Designing a minibinder against a ChsH2 OB-fold protein

The target was a bacterial ChsH2 C-terminal OB-fold domain-containing protein, possibly one domain of the full chain. Its site was a surface of strands and adjoining loops, mixing aromatic, aliphatic and polar side chains.

Target sequence: MAAEKREVILKEGLWSDERSTGGEVQLLGSECLDCGEVFSAPREIGLCGYCQSKNLKSIRLSTRGKIYSYTVIMQRPPVYYQGPVPYAIGFVELPEGVRVETLFTDCNFDDLQIGLEVELVLRKLHQDEAGNDVITYMFRPAA

Starting binder, 84 residues: GEIVEDVKVYVDEDGNIVRIEREGLEKIDPETLRLAIRASLLTGFPIRLKFNYDDENGEYELELISKEEDGDYLVYKFRVKKIN

In silico complex, binder last:
């Protein structure tokens, strides 16, 4: 029936979702086995961004980190962002040393601060033209 | 607020940032600066940034000062000021 809503993923390959087997949601990254650098998401070119090695290992990243930088945007950009305003966007630094661009959610944005511990969640960003909920990763203050 | 750096941004005919030139203290990390530049260009408003630099939490504002044509490029000049 057309009244049934579905969830669609904003972009494939950014996280793994092991909740159906008792695990957790984790962002995916890459580790260079030659130099040890860690990168968010799989490398499109298949090369380490630091040393150009092809020796990359897929890894699952930590689910908690600290706010590295952020801004609160009060104005809706007309083109690519279809979620709510105001919104908070910035970078979270994970224990692996990688910085992840993210939206912040489940909080009063006045409570955000550099160094605040945050945790990964999946949340609805907006609905698409077919009425499906578009899901992406976000970070929220940790309990 | 106190001016801490000037940033010149070159944008090609397709709207891509092709060069960023910085003059001053360069307190903002490059990826946060790029995010702020994109946000300012898309919204048309100054962008306030919060980040840590050298164990000091800072609040700064990136503000567009001028826009000029240079051949096939648009050249935007931004000023970064310390807030509080």
């Amino acid at each position: 029936m057309a009244a049934e809503k579905r969830e669609v993923i904003l972009k494939e390959g950014l996280w793994s979702d092991e909740r159906s087997t008792g695990g957790e949601v984790q962002l995916l990254g890459s580790e260079c086995l030659d130099c040890g650098e860690v990168f968010s998401a799989p490398r499109e070119i298949g090369l380490c961004g630091y040393c150009q090695s092809k020796n990359l290992k897929s890894i699952r990243l930590s689910t908690r980190g600290k706010i590295y930088s952020y801004t609160v945007i009060m104005q809706r950009p007309p083109v690519y962002y279809q979620g709510p305003v105001p919104y908070a966007i910035g970078f979270v630094e994970l224990p692996e040393g990688v910085r992840v661009e993210t939206l912040f959610t489940d909080c009063n944005f006045d409570d955000l601060q550099i160094g605040l511990e945050v945790e990964l969640v999946l949340r609805k960003l907006h609905q698409d033209e077919a009425g499906n909920d578009v899901i992406t990763y976000m970070f929220r203050p940790a309990a | 607020g106190e001016i801490v750096e000037d940033v010149k941004v070159y944008v090609d005919e397709d709207g891509n940032i092709v060069r960023i030139e910085r003059e001053g203290l360069e307190k903002i990390d490059p990826e946060t600066l790029r995010l702020a530049i994109r946000a300012s260009l898309l919204t048309g408003f100054p962008i306030r940034l919060k980040f840590n630099y050298d164990d000091e939490n800072g609040e700064y504002e990136l503000e567009l000062i001028s826009k000029e044509e240079d051949g096939d490029y648009l050249v935007y000049k931004f000023r970064v000021k310390k807030i509080n």

The binder's first helix lay against target Ile89, Gly90 and Phe91, while its third strand made backbone hydrogen bonds with target Tyr70 and Thr71. All structures and outcomes here were computed, not measured. Each variant was made from, and compared with, the incumbent, the best binder so far.

1. The binder with asparagine in place of Leu49 was predicted to fall far short of the incumbent. Leu49, in the third strand, had only grazed target Tyr70 and Thr71, yet the variant could not be placed reliably. Leucine may have supported the binder's own fold.

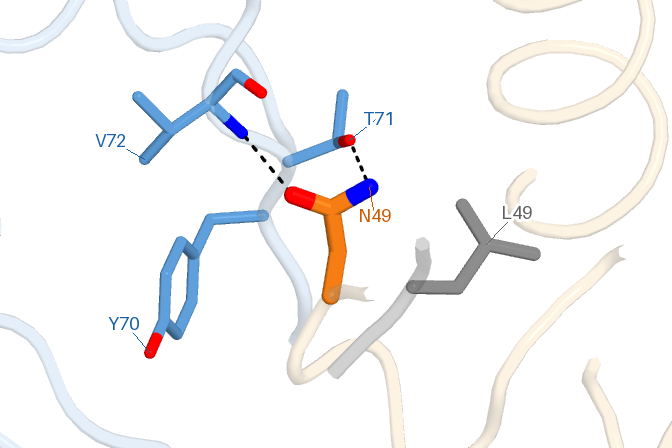
Asparagine (orange) in place of Leu49 (gray), with target Tyr70, Thr71 and Val72 (blue). In every panel, a dashed line is a polar contact in that particular model; the description keeps to bonds found in a majority of the models.

2. The variant with glutamine in place of Leu35 bound about equally in the prediction and was not kept. Glutamine preserved this helix position's packing against target Ile89, Gly90, Phe91 and Glu101, adding hydrogen bonds to Glu101 and the Gly90 backbone. Binder Ile47 lost contact with target Thr71, perhaps offsetting those bonds.

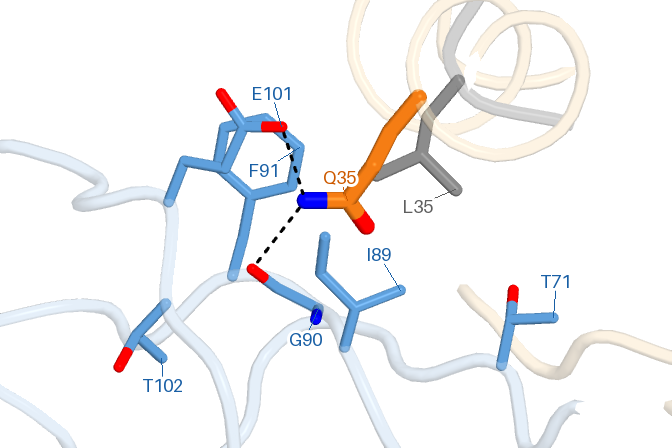
Glutamine in place of Leu35, with target Ile89, Gly90, Phe91 and Glu101.

3. Asparagine in place of Arg48, with glutamate in place of Lys50, gave a large predicted affinity loss. The original strand residues had made backbone hydrogen bonds with target Thr71 and Tyr70, and Lys50 had rested against target Tyr70 and Ile114. No dependable pose emerged, and neither change could be blamed alone.

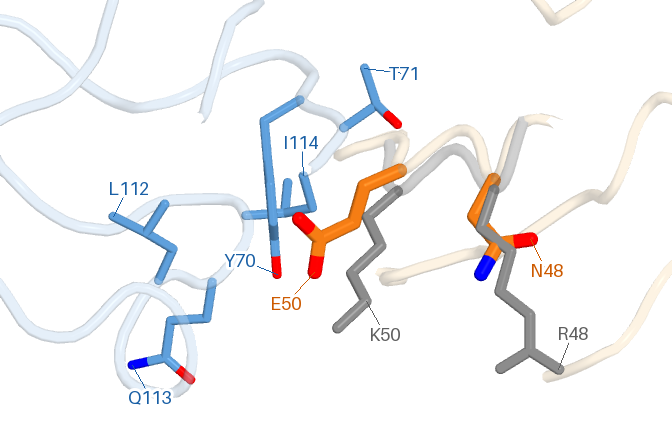
Binder Asn48 and Glu50 laid onto the earlier pose, with target Tyr70, Thr71 and Ile114.

4. The binder with glutamine in place of Ile47 was predicted to underperform the incumbent. Isoleucine had packed from the third strand onto target Thr71, whereas the variant's placement was uncertain. A polar amide probably suited the threonine's methyl group less well.

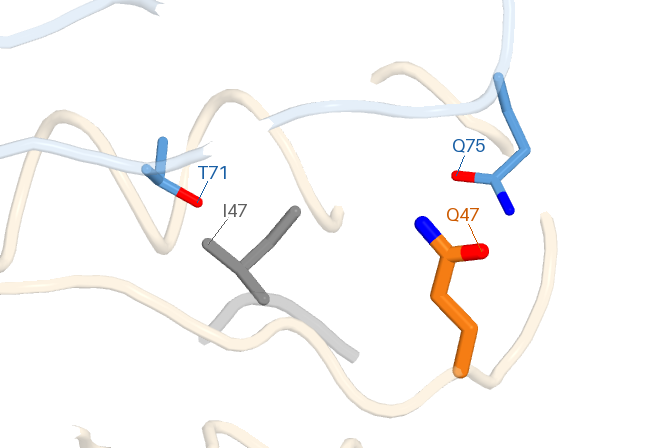
Glutamine in place of Ile47, laid onto the earlier pose, with target Thr71 and Gln75.

5. The variant with tyrosine in place of Phe45 and valine in place of Asn57 was predicted to bind better and became the incumbent. Loop residue 45 still met target Gln75, and fourth-strand residue 57 still met target Ile114. Valine plausibly suited that nonpolar neighbour, but neither change was tested alone.

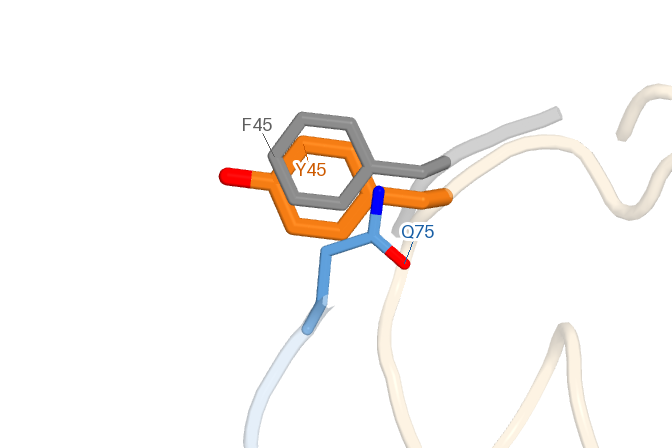
Tyrosine in place of Phe45, with target Gln75.

6. Leucine in place of Arg48 brought a large loss of predicted affinity. Arginine's link to target Thr71 had been a backbone hydrogen bond, which leucine could in principle retain. The contacts therefore did not explain why the variant lacked a reliable pose.

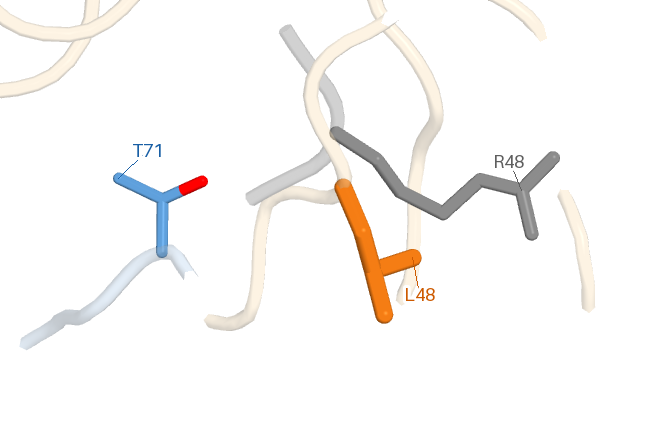
Leucine in place of Arg48, with target Thr71.

7. The binder with valine in place of both Leu35 and Tyr45 was predicted to trail the incumbent badly. Leu35 had covered the target patch around Phe91, and Tyr45 had met target Gln75, but the new complex was uncertain. Valine, shorter and less suited to helices, may have disrupted either contact.

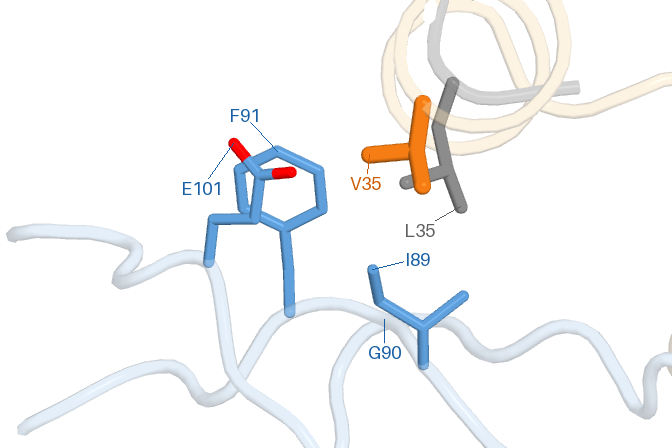
Valine in place of Leu35, with target Ile89, Gly90, Phe91 and Glu101.

8. The variant with proline in place of Lys27 and lysine in place of Tyr45 bound far worse in the model. Of these loop residues, only Tyr45 had a steady partner, target Gln75. No trustworthy pose remained, perhaps because proline strained its loop or the new lysine fitted poorly.

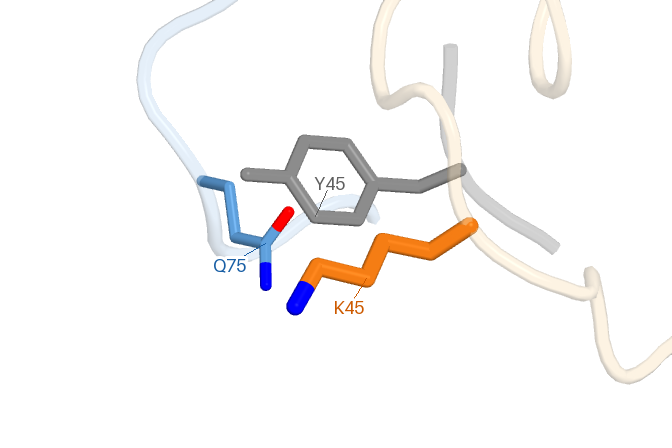
Lysine in place of Tyr45, with target Gln75.

9. Glutamate in place of Leu49, with serine in place of Val57, sharply lowered predicted affinity. Leu49 had skimmed target Tyr70 and Thr71, and Val57 had leaned on target Ile114. The variant had no convincing placement, consistent with position 49 needing a hydrophobic residue, although serine could have contributed.

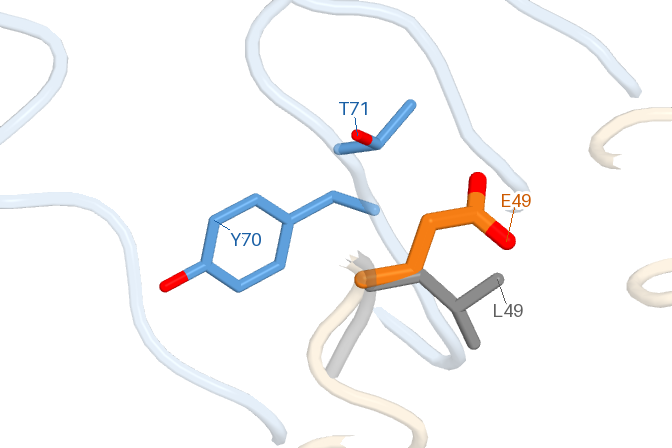
Glutamate in place of Leu49, laid onto the earlier pose, with target Tyr70 and Thr71.

10. The binder with glutamine in place of both Tyr45 and Ile47 was expected to underperform the incumbent. Packing against target Gln75 and Thr71 gave way to an uncertain pose. Gln47 had already been unfavorable alone, so it may have been responsible here too.

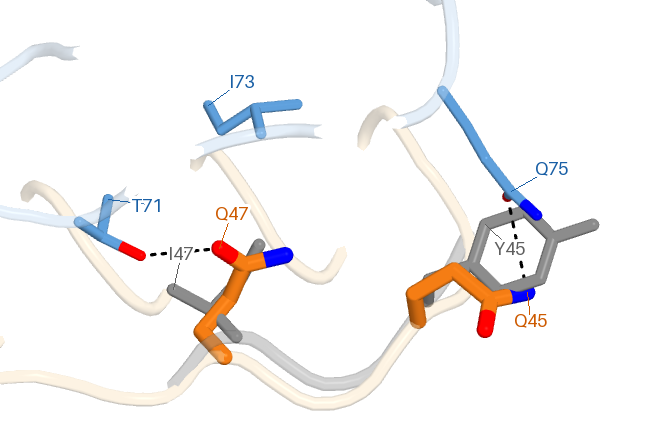
Glutamine in place of Tyr45 and Ile47, with target Thr71, Ile73 and Gln75.

11. The variant with leucine in place of Ala39 and glutamine in place of Tyr45 was predicted to bind far better and became the incumbent. Leucine reached from the helix to pack against target Ile73, which alanine had scarcely met. Gln45 maintained contact with target Gln75, while binder Leu35 lost its contact with target Glu101. Filling a hydrophobic gap was a plausible cause, though the leucine was never tested alone.

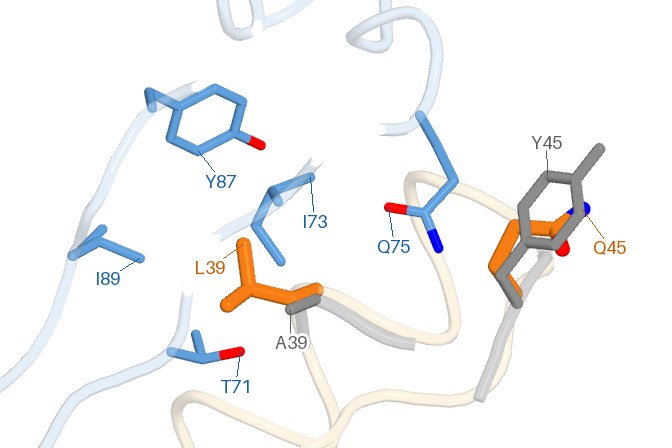
Leucine in place of Ala39 and glutamine in place of Tyr45, with target Ile73, Gln75 and Tyr87.

12. Histidine in place of Arg48, with tyrosine in place of Leu49, produced a predicted affinity loss. His48 retained the backbone hydrogen bond to target Thr71. Leu49 had by now settled against that threonine, whereas Tyr49 only brushed it and target Tyr70. Either looser packing or the missing arginine could have mattered.

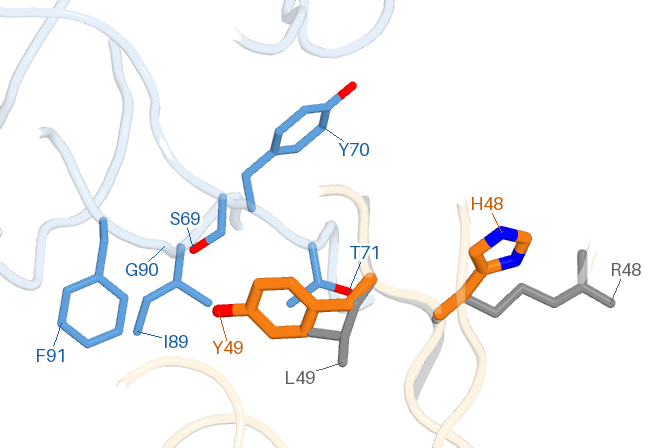
Histidine in place of Arg48 and tyrosine in place of Leu49, with target Ser69, Tyr70 and Thr71.

13. The binder with histidine in place of Gln45 and tyrosine in place of Leu49 was predicted to match the incumbent, which stayed. Like their predecessors, the new residues packed against target Gln75 and Thr71, respectively. Tyrosine could apparently be accommodated, pointing toward His48 as the previous variant's weakness.

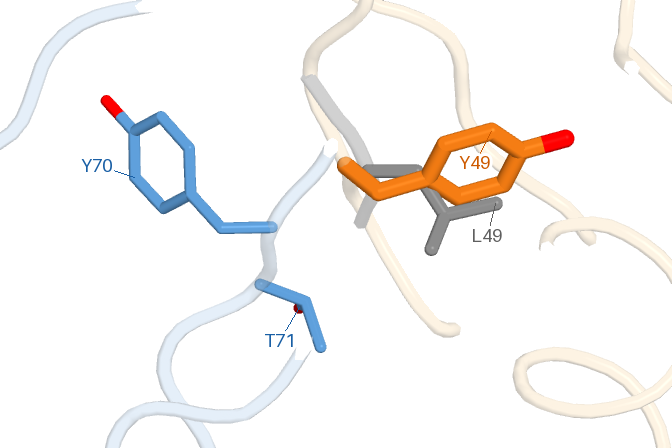
Tyrosine in place of Leu49, with target Tyr70 and Thr71.

14. The variant with valine in place of Phe51 bound better in the prediction and became the incumbent. Phenylalanine had rested on target Ser69, while valine met target Tyr68 as well. Binder Asn52 gained backbone hydrogen bonding with that tyrosine and recovered its starting contact with target Ile114. The smaller, strand-favoring side chain probably let the strands pair further.

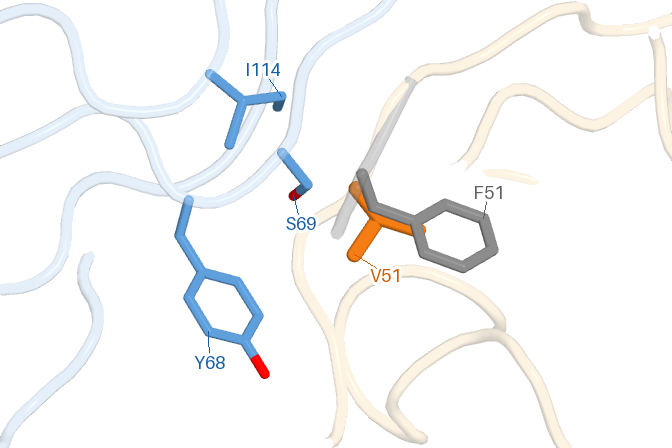
Valine in place of Phe51, with target Tyr68, Ser69 and Ile114.

15. Isoleucine in place of Leu49 left predicted affinity about level and was not adopted. Leucine again lay only lightly against target Tyr70 and Thr71, and so did isoleucine. Their similar size and hydrophobicity probably made them interchangeable.

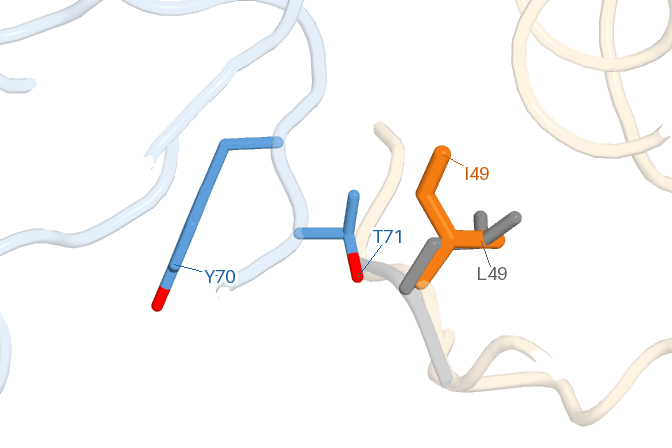
Isoleucine in place of Leu49, with target Tyr70 and Thr71.

16. The binder with glutamine in place of Glu31 and isoleucine in place of Leu49 was predicted to match the incumbent and was set aside. On the helix, Gln31 kept the packing against target Phe91 but lost the salt bridge to target Arg99. Binder Asp29 paired with that arginine instead, possibly compensating. Contact at position 49 stayed light.

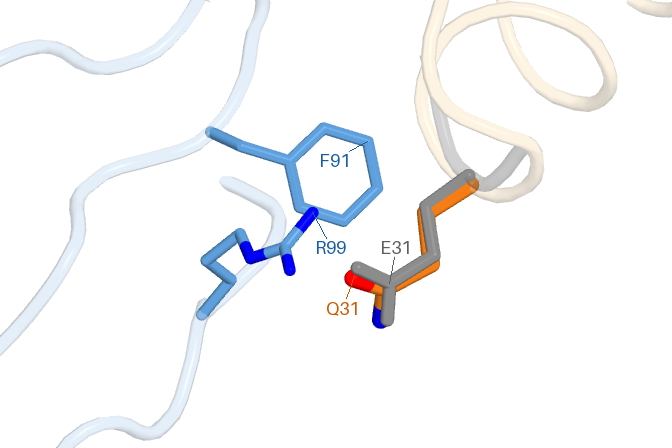
Glutamine in place of Glu31, with target Phe91 and Arg99.

17. The variant with alanine in place of Val57 was predicted to bind about equally, so valine stayed. Alanine hardly reached target Ile114, against which valine had packed, suggesting that this contact contributed little.

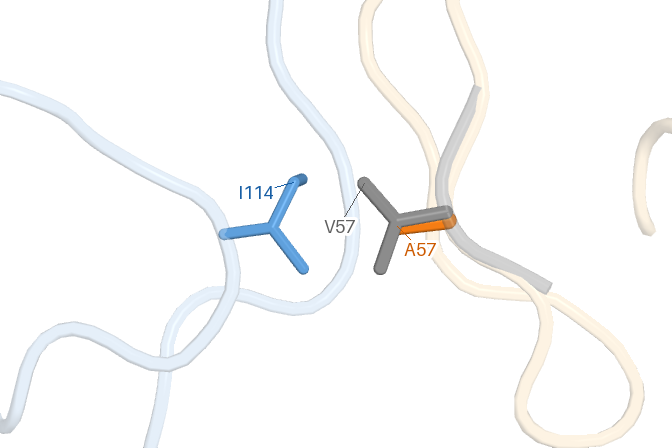
Alanine in place of Val57, with target Ile114.

18. Asparagine in place of Leu39, with glutamine in place of Asn52, caused a large predicted affinity loss. Position 39 traded packing against target Ile73 for a hydrogen bond to target Tyr87, and binder Leu35 regained contact with target Glu101. Gln52 preserved the contacts with target Tyr68 and Ile114, making the lost leucine the likelier, though unproven, cause.

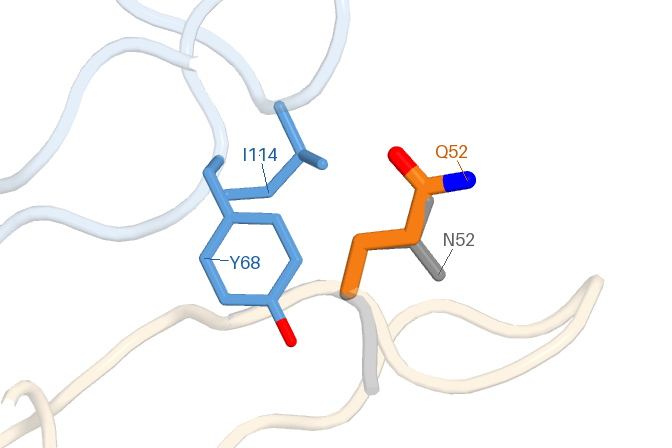
Glutamine in place of Asn52, with target Tyr68 and Ile114.

19. The binder with aspartate in place of Leu35 and phenylalanine in place of Lys50 was predicted to fall far below the incumbent. Leu35 had covered target Ile89, Gly90 and Phe91, and Lys50 had engaged target Tyr70 and Ile114. The variant could not be positioned with confidence. Charge on a nonpolar patch was a plausible cause, as was the bulky new ring.

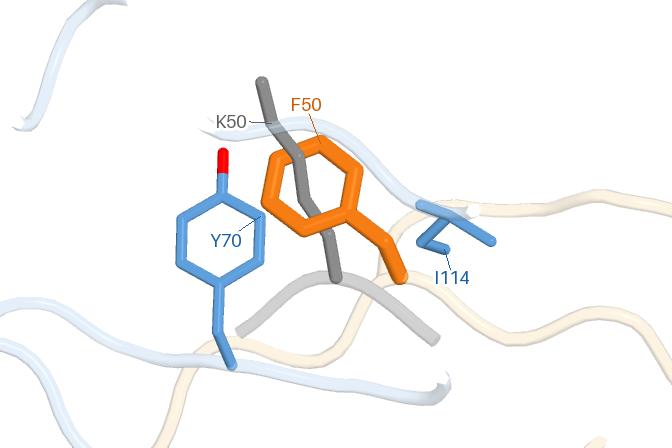
Phenylalanine in place of Lys50, with target Tyr70 and Ile114.

The best design was variant 14, which differed from the start by Leu39, Gln45, Val51 and Val57. It was predicted to bind far better than the starting binder, with a confidently modelled interface.

Final sequence: GEIVEDVKVYVDEDGNIVRIEREGLEKIDPETLRLAIRLSLLTGQPIRLKVNYDDEVGEYELELISKEEDGDYLVYKFRVKKIN

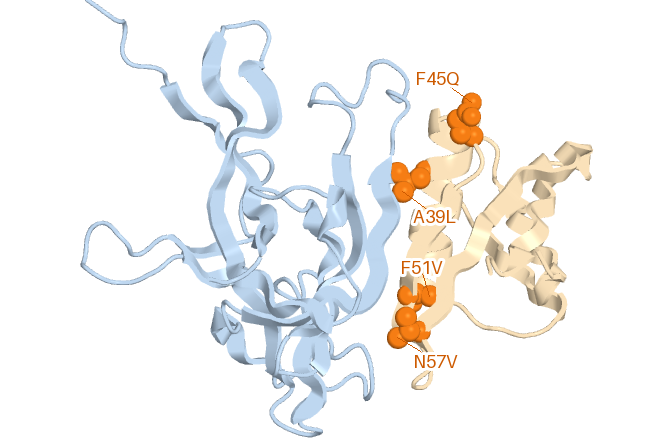
The final complex, with the target pale blue, the binder pale orange and side chains differing from the start as orange spheres.

The predictions favored a helix that covered the target's hydrophobic surface, with binder Leu39 on target Ile73 and binder Leu35 on the patch around target Phe91. Glutamine also served at position 35. Salt bridges joined binder Glu31 to target Arg99 and binder Arg38 to target Glu101, although the first appeared replaceable.

Beside the helix, they favored a strand hydrogen-bonded along target Tyr68 to Thr71, with binder Ile47, Arg48, Lys50 and Asn52 retained, a largely hydrophobic residue at 49, and compact valine at 51. Binder position 45 met target Gln75 with either a ring or glutamine, and position 57 accepted valine or alanine. The clearest things to avoid were glutamine at 47, leucine at 48 and asparagine at 49. Paired changes argued less firmly against valine or aspartate at 35, asparagine at 39, glutamate at 49 and replacing Lys50.